# Side-chain changes in a minibinder against abasic site processing protein

The target was the abasic site processing protein from Gammaproteobacteria.

Target sequence: MCGRFNNHLPRMHGWSEMLGSWPAVPLSYNVAPSSKIAAFFASDDRQLLGAAMRWGMVPSWAREFTSKYATFNARLESLAEKPTFADAWKMRRRCVIPMAGYYEWRQNEHGEKQPVYISDQETGLLVAAGLYEPWADQLSCTMITKAAITPLKDIHHRMPILLTQQAGQDWLHGDSLKLDATKQQLMAAKSPNVVYWPVSRAVGNPRNDNAKLIDAVDTD

Starting binder sequence: NREEEIEWLVAEISNKTGLKIKSIKKYLSLAEAGKEEDKEDVENTRKEIKSVAEYIQRLKEELKKLL

This is the structural model for those sequences.
């Protein structure tokens, strides 16, 4: 599961300039589920809006603005049939979630886990496809995942749906494709050119938050 | 009468979740049979079903107050 990321975005052009006003969210090198994160969506008049959203979807029928089960990822293979995500998918409540990079735990043949930090090789910015849901006057979101492809499958069997700038625009504004066609397009999306390296196991504790969490370490 | 109650509940799940009736029936059958692909996903699905069941119970209680 993609359940940790760094939201200290690099100084960059394109996405950050195109997304407009950024919501006030806590900065962390170690953003965990249930945190407020920045997510961007298109309004009814096609303006790009940023909001602070709970990372971990809370469906409109939930009793409280929380979840009793993991809702911070939605598997593209099945989300249309999951009660938690199906309405957001059907109603096209789409968002994008910018990250400087994210963490995955690579498991060796002995079951030992090594955290690995993954980022874009050229820009230091990854943009994940997401869905969002209103609950009263609050917003929550989920990150869409799929079976990992090379090179990311060498790290973990799941990956977020990572979007190029153009694919992100098509995702947020596209209403010309049937939902099945959109699913196939997202499933077929290629991995961006990523860099990745092992990092300190300190990232495992979500209370650790410092710039050293993304420093490369020796695995010995 | 049991069939009528089941049809009402499935329709209410459909209205509140956006799922098609056919999909709801399939999802409930798969969750009961434990046909999920892995252990973690199966456990997460069981908790999701419990949350839906709790929601349906609240709807039933509210309906009794109106009738």

All structures and binding outcomes described here were predicted computationally, and none was measured in an experiment.

## Candidate 1

Gly18→Ser + Ser29→Glu made predicted binding much stronger, and this candidate became the baseline. The starting binder could not be placed reliably on the target, whereas this one could. Both positions lay in the binder's first helix, but neither new residue touched the target consistently, so direct contacts did not explain the gain. Replacing a flexible glycine may have steadied the helix, although the two changes were not tested separately.

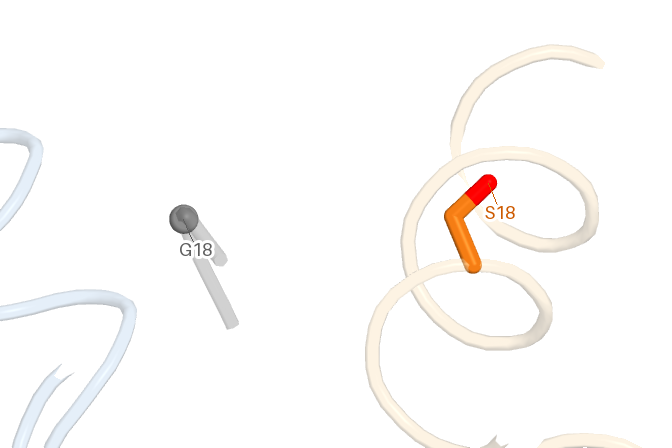
Gly18→Ser, with the old binder laid onto the new pose, shows the old side chain in gray and the new in orange, while target residues, blue elsewhere, are too distant to appear. These views use one predicted model apiece and draw its polar contacts as dashes; some don't hold up in repeat predictions, and the text doesn't count them.

## Candidate 2

With Glu48→Leu + Ser51→Val + Glu54→Asp, the modelled interaction became far weaker, and the baseline was kept. In the binder's second helix, Glu48 had rested against target Tyr69, Lys82 and Pro83 and hydrogen-bonded to both the backbone and side chain of target Thr84. Binder Ser51 had touched target Trp61, while Glu54 had no regular partner. The candidate had no dependable placement. Leucine cannot form the hydrogen bonds to Thr84, which made position 48 a plausible but unproven cause.

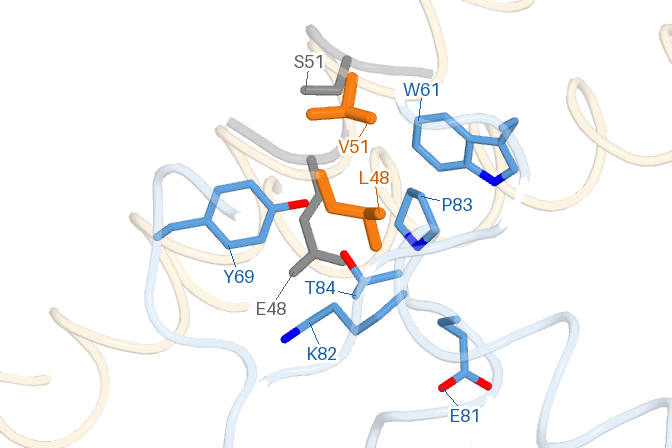
Glu48→Leu + Ser51→Val is overlaid on the earlier pose beside target Trp61, Tyr69, Lys82, Pro83 and Thr84.

## Candidate 3

Leu19→Trp + Lys26→Phe + Glu37→Gln weakened predicted binding and was not retained. Binder Trp19 covered the same target residues as leucine had: Glu81, Pro83 and Ala86. Phe26 stayed against target Ser78 but exchanged Glu81 for Lys82, and position 37 lost a backbone hydrogen bond to target Arg75 while gaining contact with His157. Some contacts formed elsewhere, but binder Ser23 lost its hydrogen bond to the backbone of target Glu81. The bulky aromatic side chains may have shifted how the first helix sat.

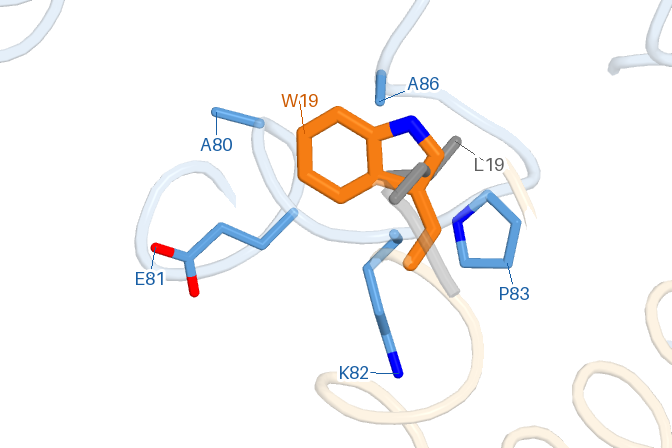
Leu19→Trp is shown with target Ala80, Glu81, Lys82, Pro83 and Ala86.

## Candidate 4

Lys47→Leu strengthened the modelled interaction and was carried into the baseline. Both side chains lay against target Tyr69 from the second helix. Leucine probably suited the aromatic ring better because it offered a nonpolar surface without a charge to keep solvated. Contacts along the first helix also changed: binder Lys16 reached target Trp61 and Lys22 reached target Glu81, while binder Ser23 lost its hydrogen bond and Glu12 came near the similarly charged target Asp87.

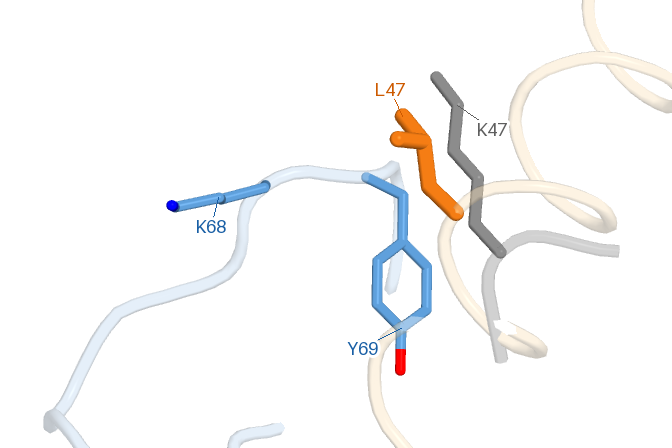
Lys47→Leu appears next to target Lys68 and Tyr69.

## Candidate 5

After Leu19→Phe + Lys22→Arg + Arg58→Leu, predicted binding was weaker, so the baseline stood. Binder Phe19, like tryptophan before it, reached no target residues beyond those that leucine covered. Arg22 preserved the salt bridge to target Glu81 but no longer packed against it. Leu58 still touched target Arg63 and removed a pairing of positive charges, but gave up a hydrogen bond to the backbone of target Trp61. The effects of the three changes could not be separated.

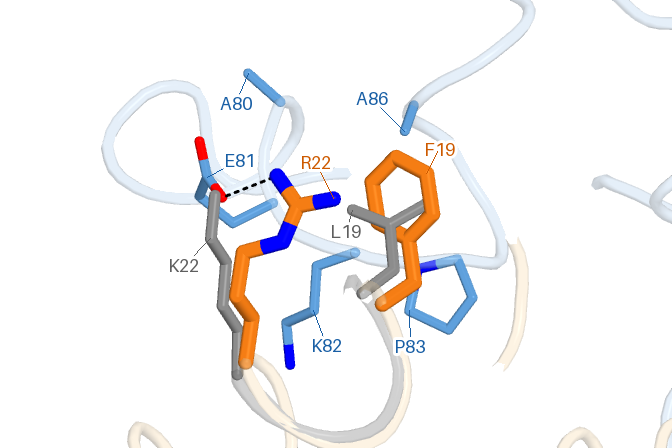
Leu19→Phe + Lys22→Arg is drawn with target Ala80, Glu81, Lys82, Pro83 and Ala86.

## Candidate 6

Glu12→Leu + Lys26→Ile + Asp41→Glu gave stronger predicted binding, and all three changes joined the baseline. Binder Leu12 made no lasting target contact, but it removed the negative charge near target Asp87. Further along the first helix, Ile26 packed against target Lys82, where the lysine it replaced had lacked a stable partner.

In the second helix, Asp41 had formed a salt bridge with target Arg75. The longer Glu41 kept that bridge, packed against the arginine and also paired with target Lys82. Relief of repulsion, nonpolar packing and better charge pairing could each have contributed.

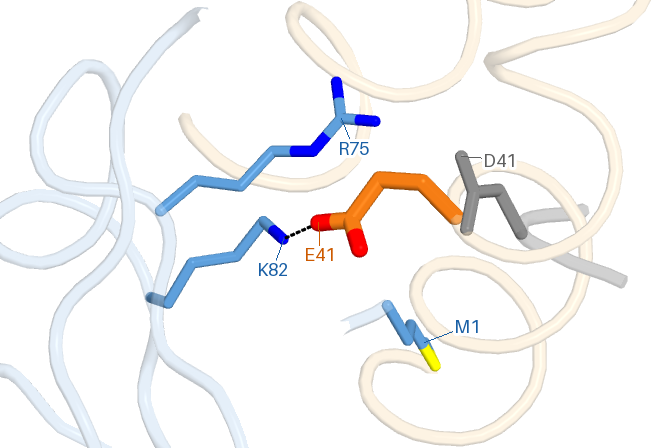
Asp41→Glu is shown among target Met1, Arg75 and Lys82.

## Candidate 7

Ser51→Ala left predicted binding essentially unchanged and was not adopted. Alanine sat against target Trp61 just as serine had, suggesting that the hydroxyl group added little and that either small side chain fitted beside the ring.

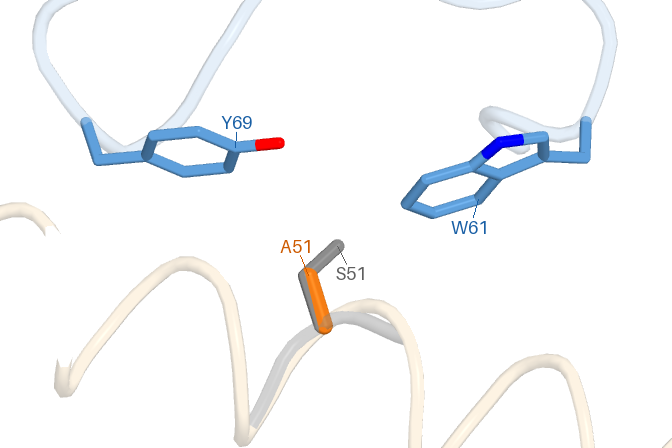
Ser51→Ala appears beside target Trp61 and Tyr69.

## Candidate 8

Thr45→His + Val52→Tyr + Tyr55→Leu greatly weakened the modelled interaction, and the candidate was dropped. Binder Thr45 had hydrogen-bonded to target Lys82, Val52 had contacted target Trp61 and Pro83, and Tyr55 had also leaned on Trp61. No reliable binding geometry remained afterwards. Larger residues at 45 and 52 may have crowded this face of the second helix, or losing the ring at 55 may have loosened its packing.

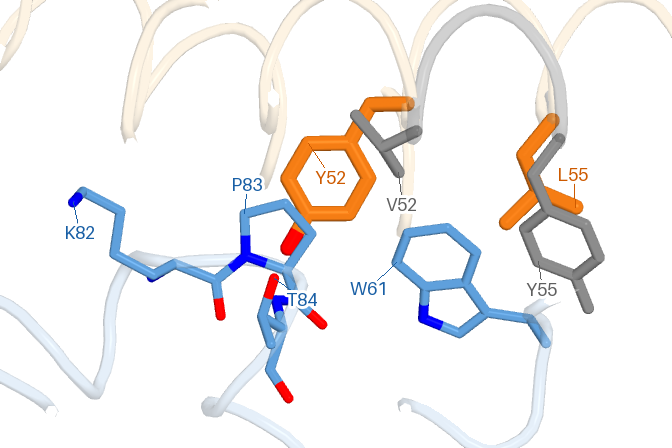
Val52→Tyr + Tyr55→Leu is superimposed on the earlier pose with target Trp61, Lys82, Pro83 and Thr84.

## Candidate 9

With Lys22→Ile + Arg58→His, the modelled interaction was about as strong as before, and the baseline remained. Binder Ile22 maintained the contact with target Glu81, so a positive charge appeared unnecessary there. His58 lost both the hydrogen bond to the backbone of target Trp61 and the contact with target Arg63. Reduced repulsion from Arg63 may have offset those losses.

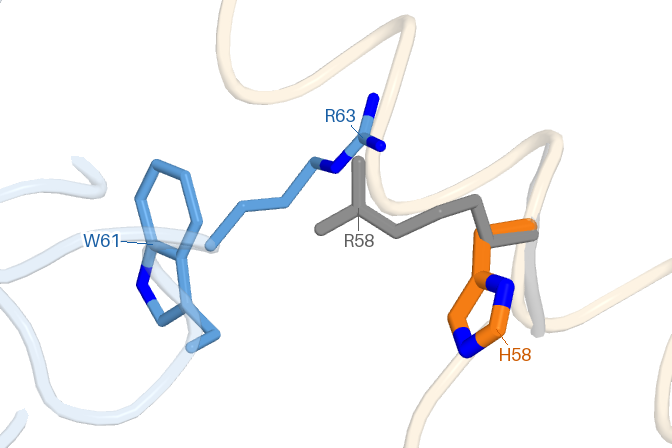
Arg58→His is drawn with target Trp61 and Arg63.

## Candidate 10

Glu40→Lys made no appreciable difference to predicted binding and was not carried forward. Binder Glu40 had only grazed target Met1, and lysine found no consistent partner. Tolerance of a full charge reversal suggested that this position was peripheral to the interface.

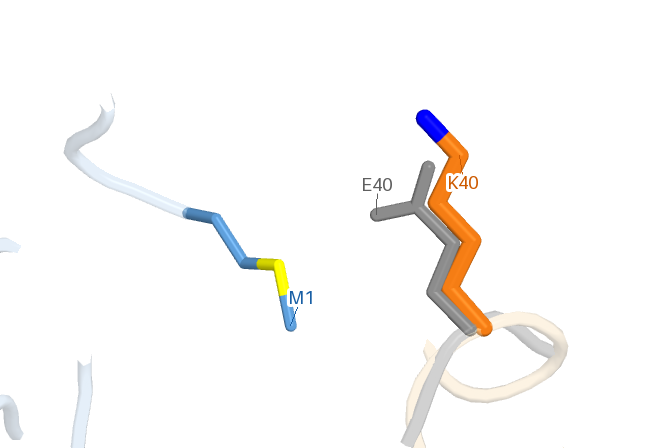
Glu40→Lys is shown with target Met1.

## Candidate 11

Glu48→Val made predicted binding far weaker, leaving the baseline in place. Valine still touched target Tyr69 and Pro83, but it lost the hydrogen bonds to target Thr84, along with the packing and salt bridge that Glu48 made with target Lys82 in this baseline. Nearby, binder Asn44 lost its packing and hydrogen bond with target Ala70. This single change isolated the importance of position 48 and suggested that nonpolar contact could not replace the carboxylate's polar interactions.

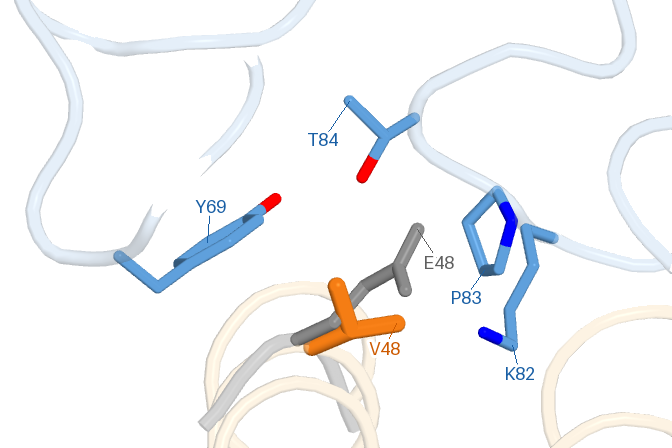
Glu48→Val appears among target Tyr69, Lys82, Pro83 and Thr84.

## Candidate 12

Ile26→Lys sharply weakened the modelled interaction and was discarded. Binder Ile26 had lain against target Lys82, and with lysine restored the binder could no longer be positioned with confidence. Repulsion between the lysines was one possible cause. However, earlier baselines had accommodated Lys26, so the penalty seemed to depend on the accompanying Leu12 or Glu41, the latter of which also engaged target Lys82.

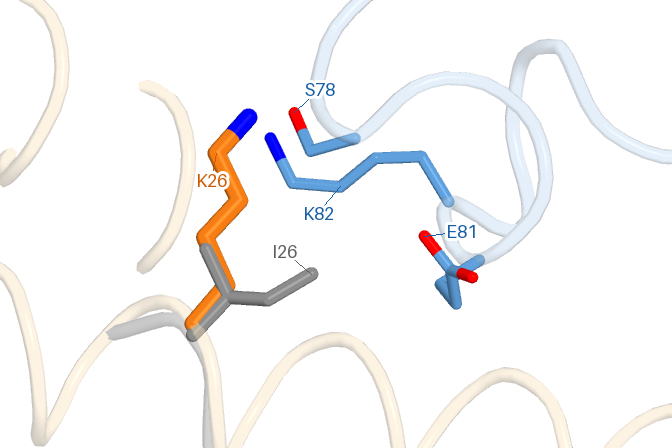
Ile26→Lys is laid onto the earlier pose near target Ser78, Glu81 and Lys82.

## Candidate 13

Lys16→Val + Glu48→Thr produced much weaker predicted binding, and neither change was kept. The candidate had no well-defined placement. Valine could not preserve the salt bridge from binder Lys16 to target Asp87. Threonine can form hydrogen bonds, but it is uncharged and was probably too short to link target Lys82 and Thr84 as Glu48 had. That reading agreed with candidate 11, without excluding a cost at position 16.

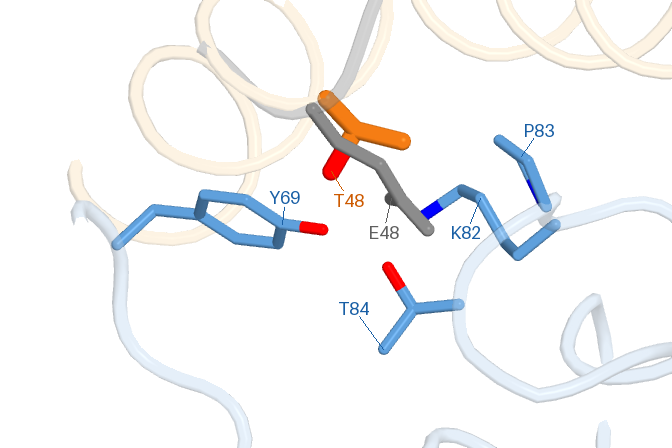
Glu48→Thr is overlaid on the earlier pose with target Tyr69, Lys82, Pro83 and Thr84.

## Candidate 14

Under Arg58→Gln, predicted binding held roughly level, and the baseline was retained. Glutamine only brushed target Arg63 and did not reproduce the hydrogen bond to the backbone of target Trp61. As in candidate 9, a favorable bond and an unfavorable charge pairing disappeared together and may have cancelled.

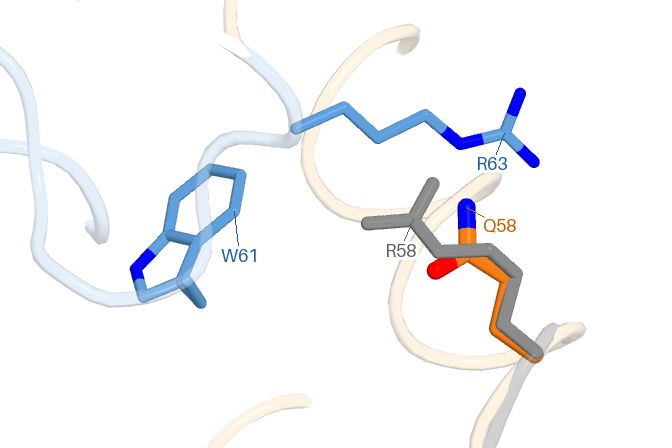
Arg58→Gln appears with target Trp61 and Arg63.

## Candidate 15

Arg58→Trp had little effect on the modelled interaction and was not taken up. Despite its size, tryptophan made no persistent contact with the target, where arginine had reached both Trp61 and Arg63. Binder position 58 therefore seemed to contribute little overall.

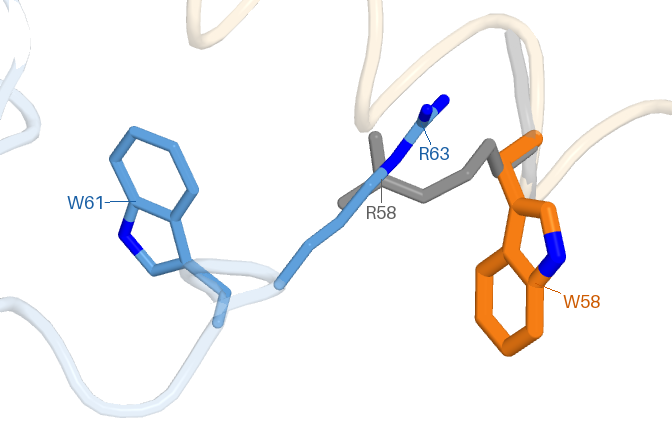
Arg58→Trp is shown with target Trp61 and Arg63.

## Candidate 16

Leu30→Phe + Glu41→Trp + Glu48→Phe left the modelled interaction far weaker, and the baseline was unchanged. Binder Leu30 had made only slight contact with target Arg75, but Glu41 and Glu48 had together bonded to target Arg75, Lys82 and Thr84. The candidate yielded no trustworthy pose. Aromatic rings probably deprived the target's basic residues of their acidic partners and may also have been too bulky.

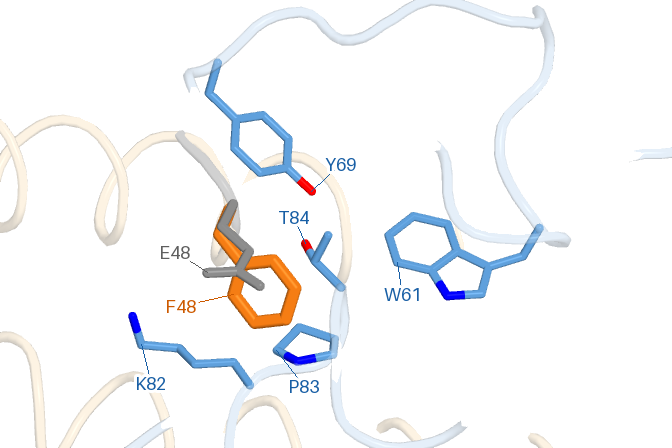
Glu48→Phe is superimposed on the earlier pose among target Trp61, Tyr69, Lys82, Pro83 and Thr84.

## Candidate 17

Ser23→Glu + Thr45→Asp + Tyr55→Met led to weaker predicted binding and was set aside. Binder position 23 traded its hydrogen bond to the backbone of target Glu81 for packing against target Lys82 and Pro83, while Met55 kept the contact with target Trp61. Asp45 formed a salt bridge to Lys82 in place of threonine's hydrogen bond, but binder Glu48 lost its own bridge to that lysine and its packing against Lys82 and Pro83. The added acids may thus have competed with Glu48 for the same partner.

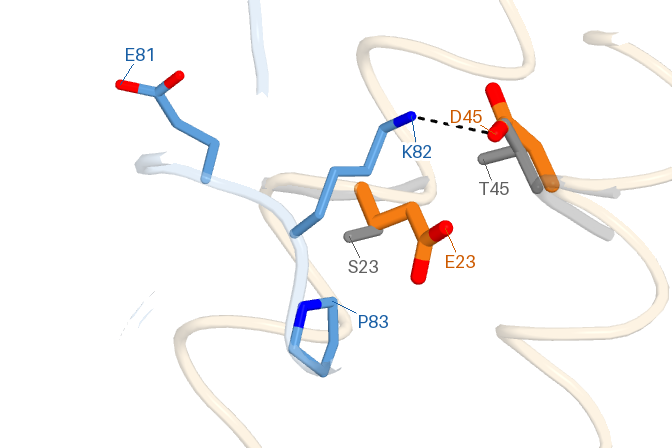
Ser23→Glu + Thr45→Asp is drawn beside target Glu81, Lys82 and Pro83.

## Candidate 18

Val52→Phe kept predicted binding about the same and did not displace the baseline. Phenylalanine contacted target Trp61 and Pro83, as valine had. Elsewhere, binder Ser23 lost its hydrogen bond, while Ser23 and Ile26 gained packing contacts. An aromatic ring evidently fitted at position 52, so bulk there was unlikely to be the whole explanation for candidate 8.

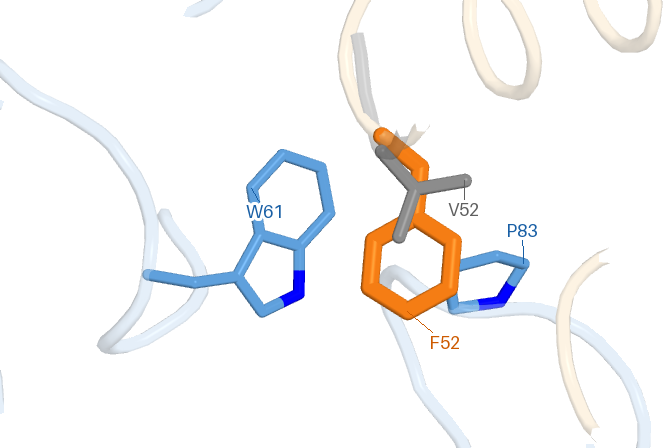
Val52→Phe appears next to target Trp61 and Pro83.

## Final design

Candidate 6 was the best design overall, with far stronger predicted binding than the starting binder. It carried Glu12→Leu + Gly18→Ser + Lys26→Ile + Ser29→Glu + Asp41→Glu + Lys47→Leu, and its interface was predicted with confidence.

Final binder sequence: NREEEIEWLVALISNKTSLKIKSIKIYLELAEAGKEEDKEEVENTRLEIKSVAEYIQRLKEELKKLL

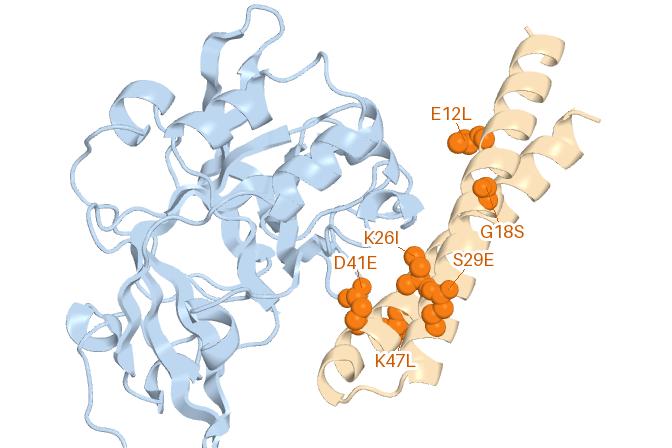
The final complex is shown with the target in pale blue, the binder in pale orange and the side chains that differ from the start as orange spheres.

## What the predictions favored

The predictions favored well-placed acidic side chains on the binder's second helix. The clearest requirement was Glu48, which joined target Lys82 and Thr84, and every candidate that replaced it had far weaker predicted binding. Binder Glu41 bridged target Arg75 and Lys82, supported by Asp38, which paired with Arg75 but was never varied.

Around these charges, the predictions favored medium-sized nonpolar side chains: binder Leu47 on target Tyr69, Ile26 on target Lys82 and, less certainly, Leu19 on target Glu81, Pro83 and Ala86. Target Trp61 was covered by binder Tyr55, by serine or alanine at 51 and by valine or phenylalanine at 52. Binder positions 40 and 58 tolerated quite different chemistry.

The main things to avoid were replacing Glu48 and, in the final setting, placing lysine at 26. Combined changes gave more tentative evidence against aromatic residues at 19 or 41, an acid at 12 near target Asp87, and extra acids at 23 and 45 around target Lys82.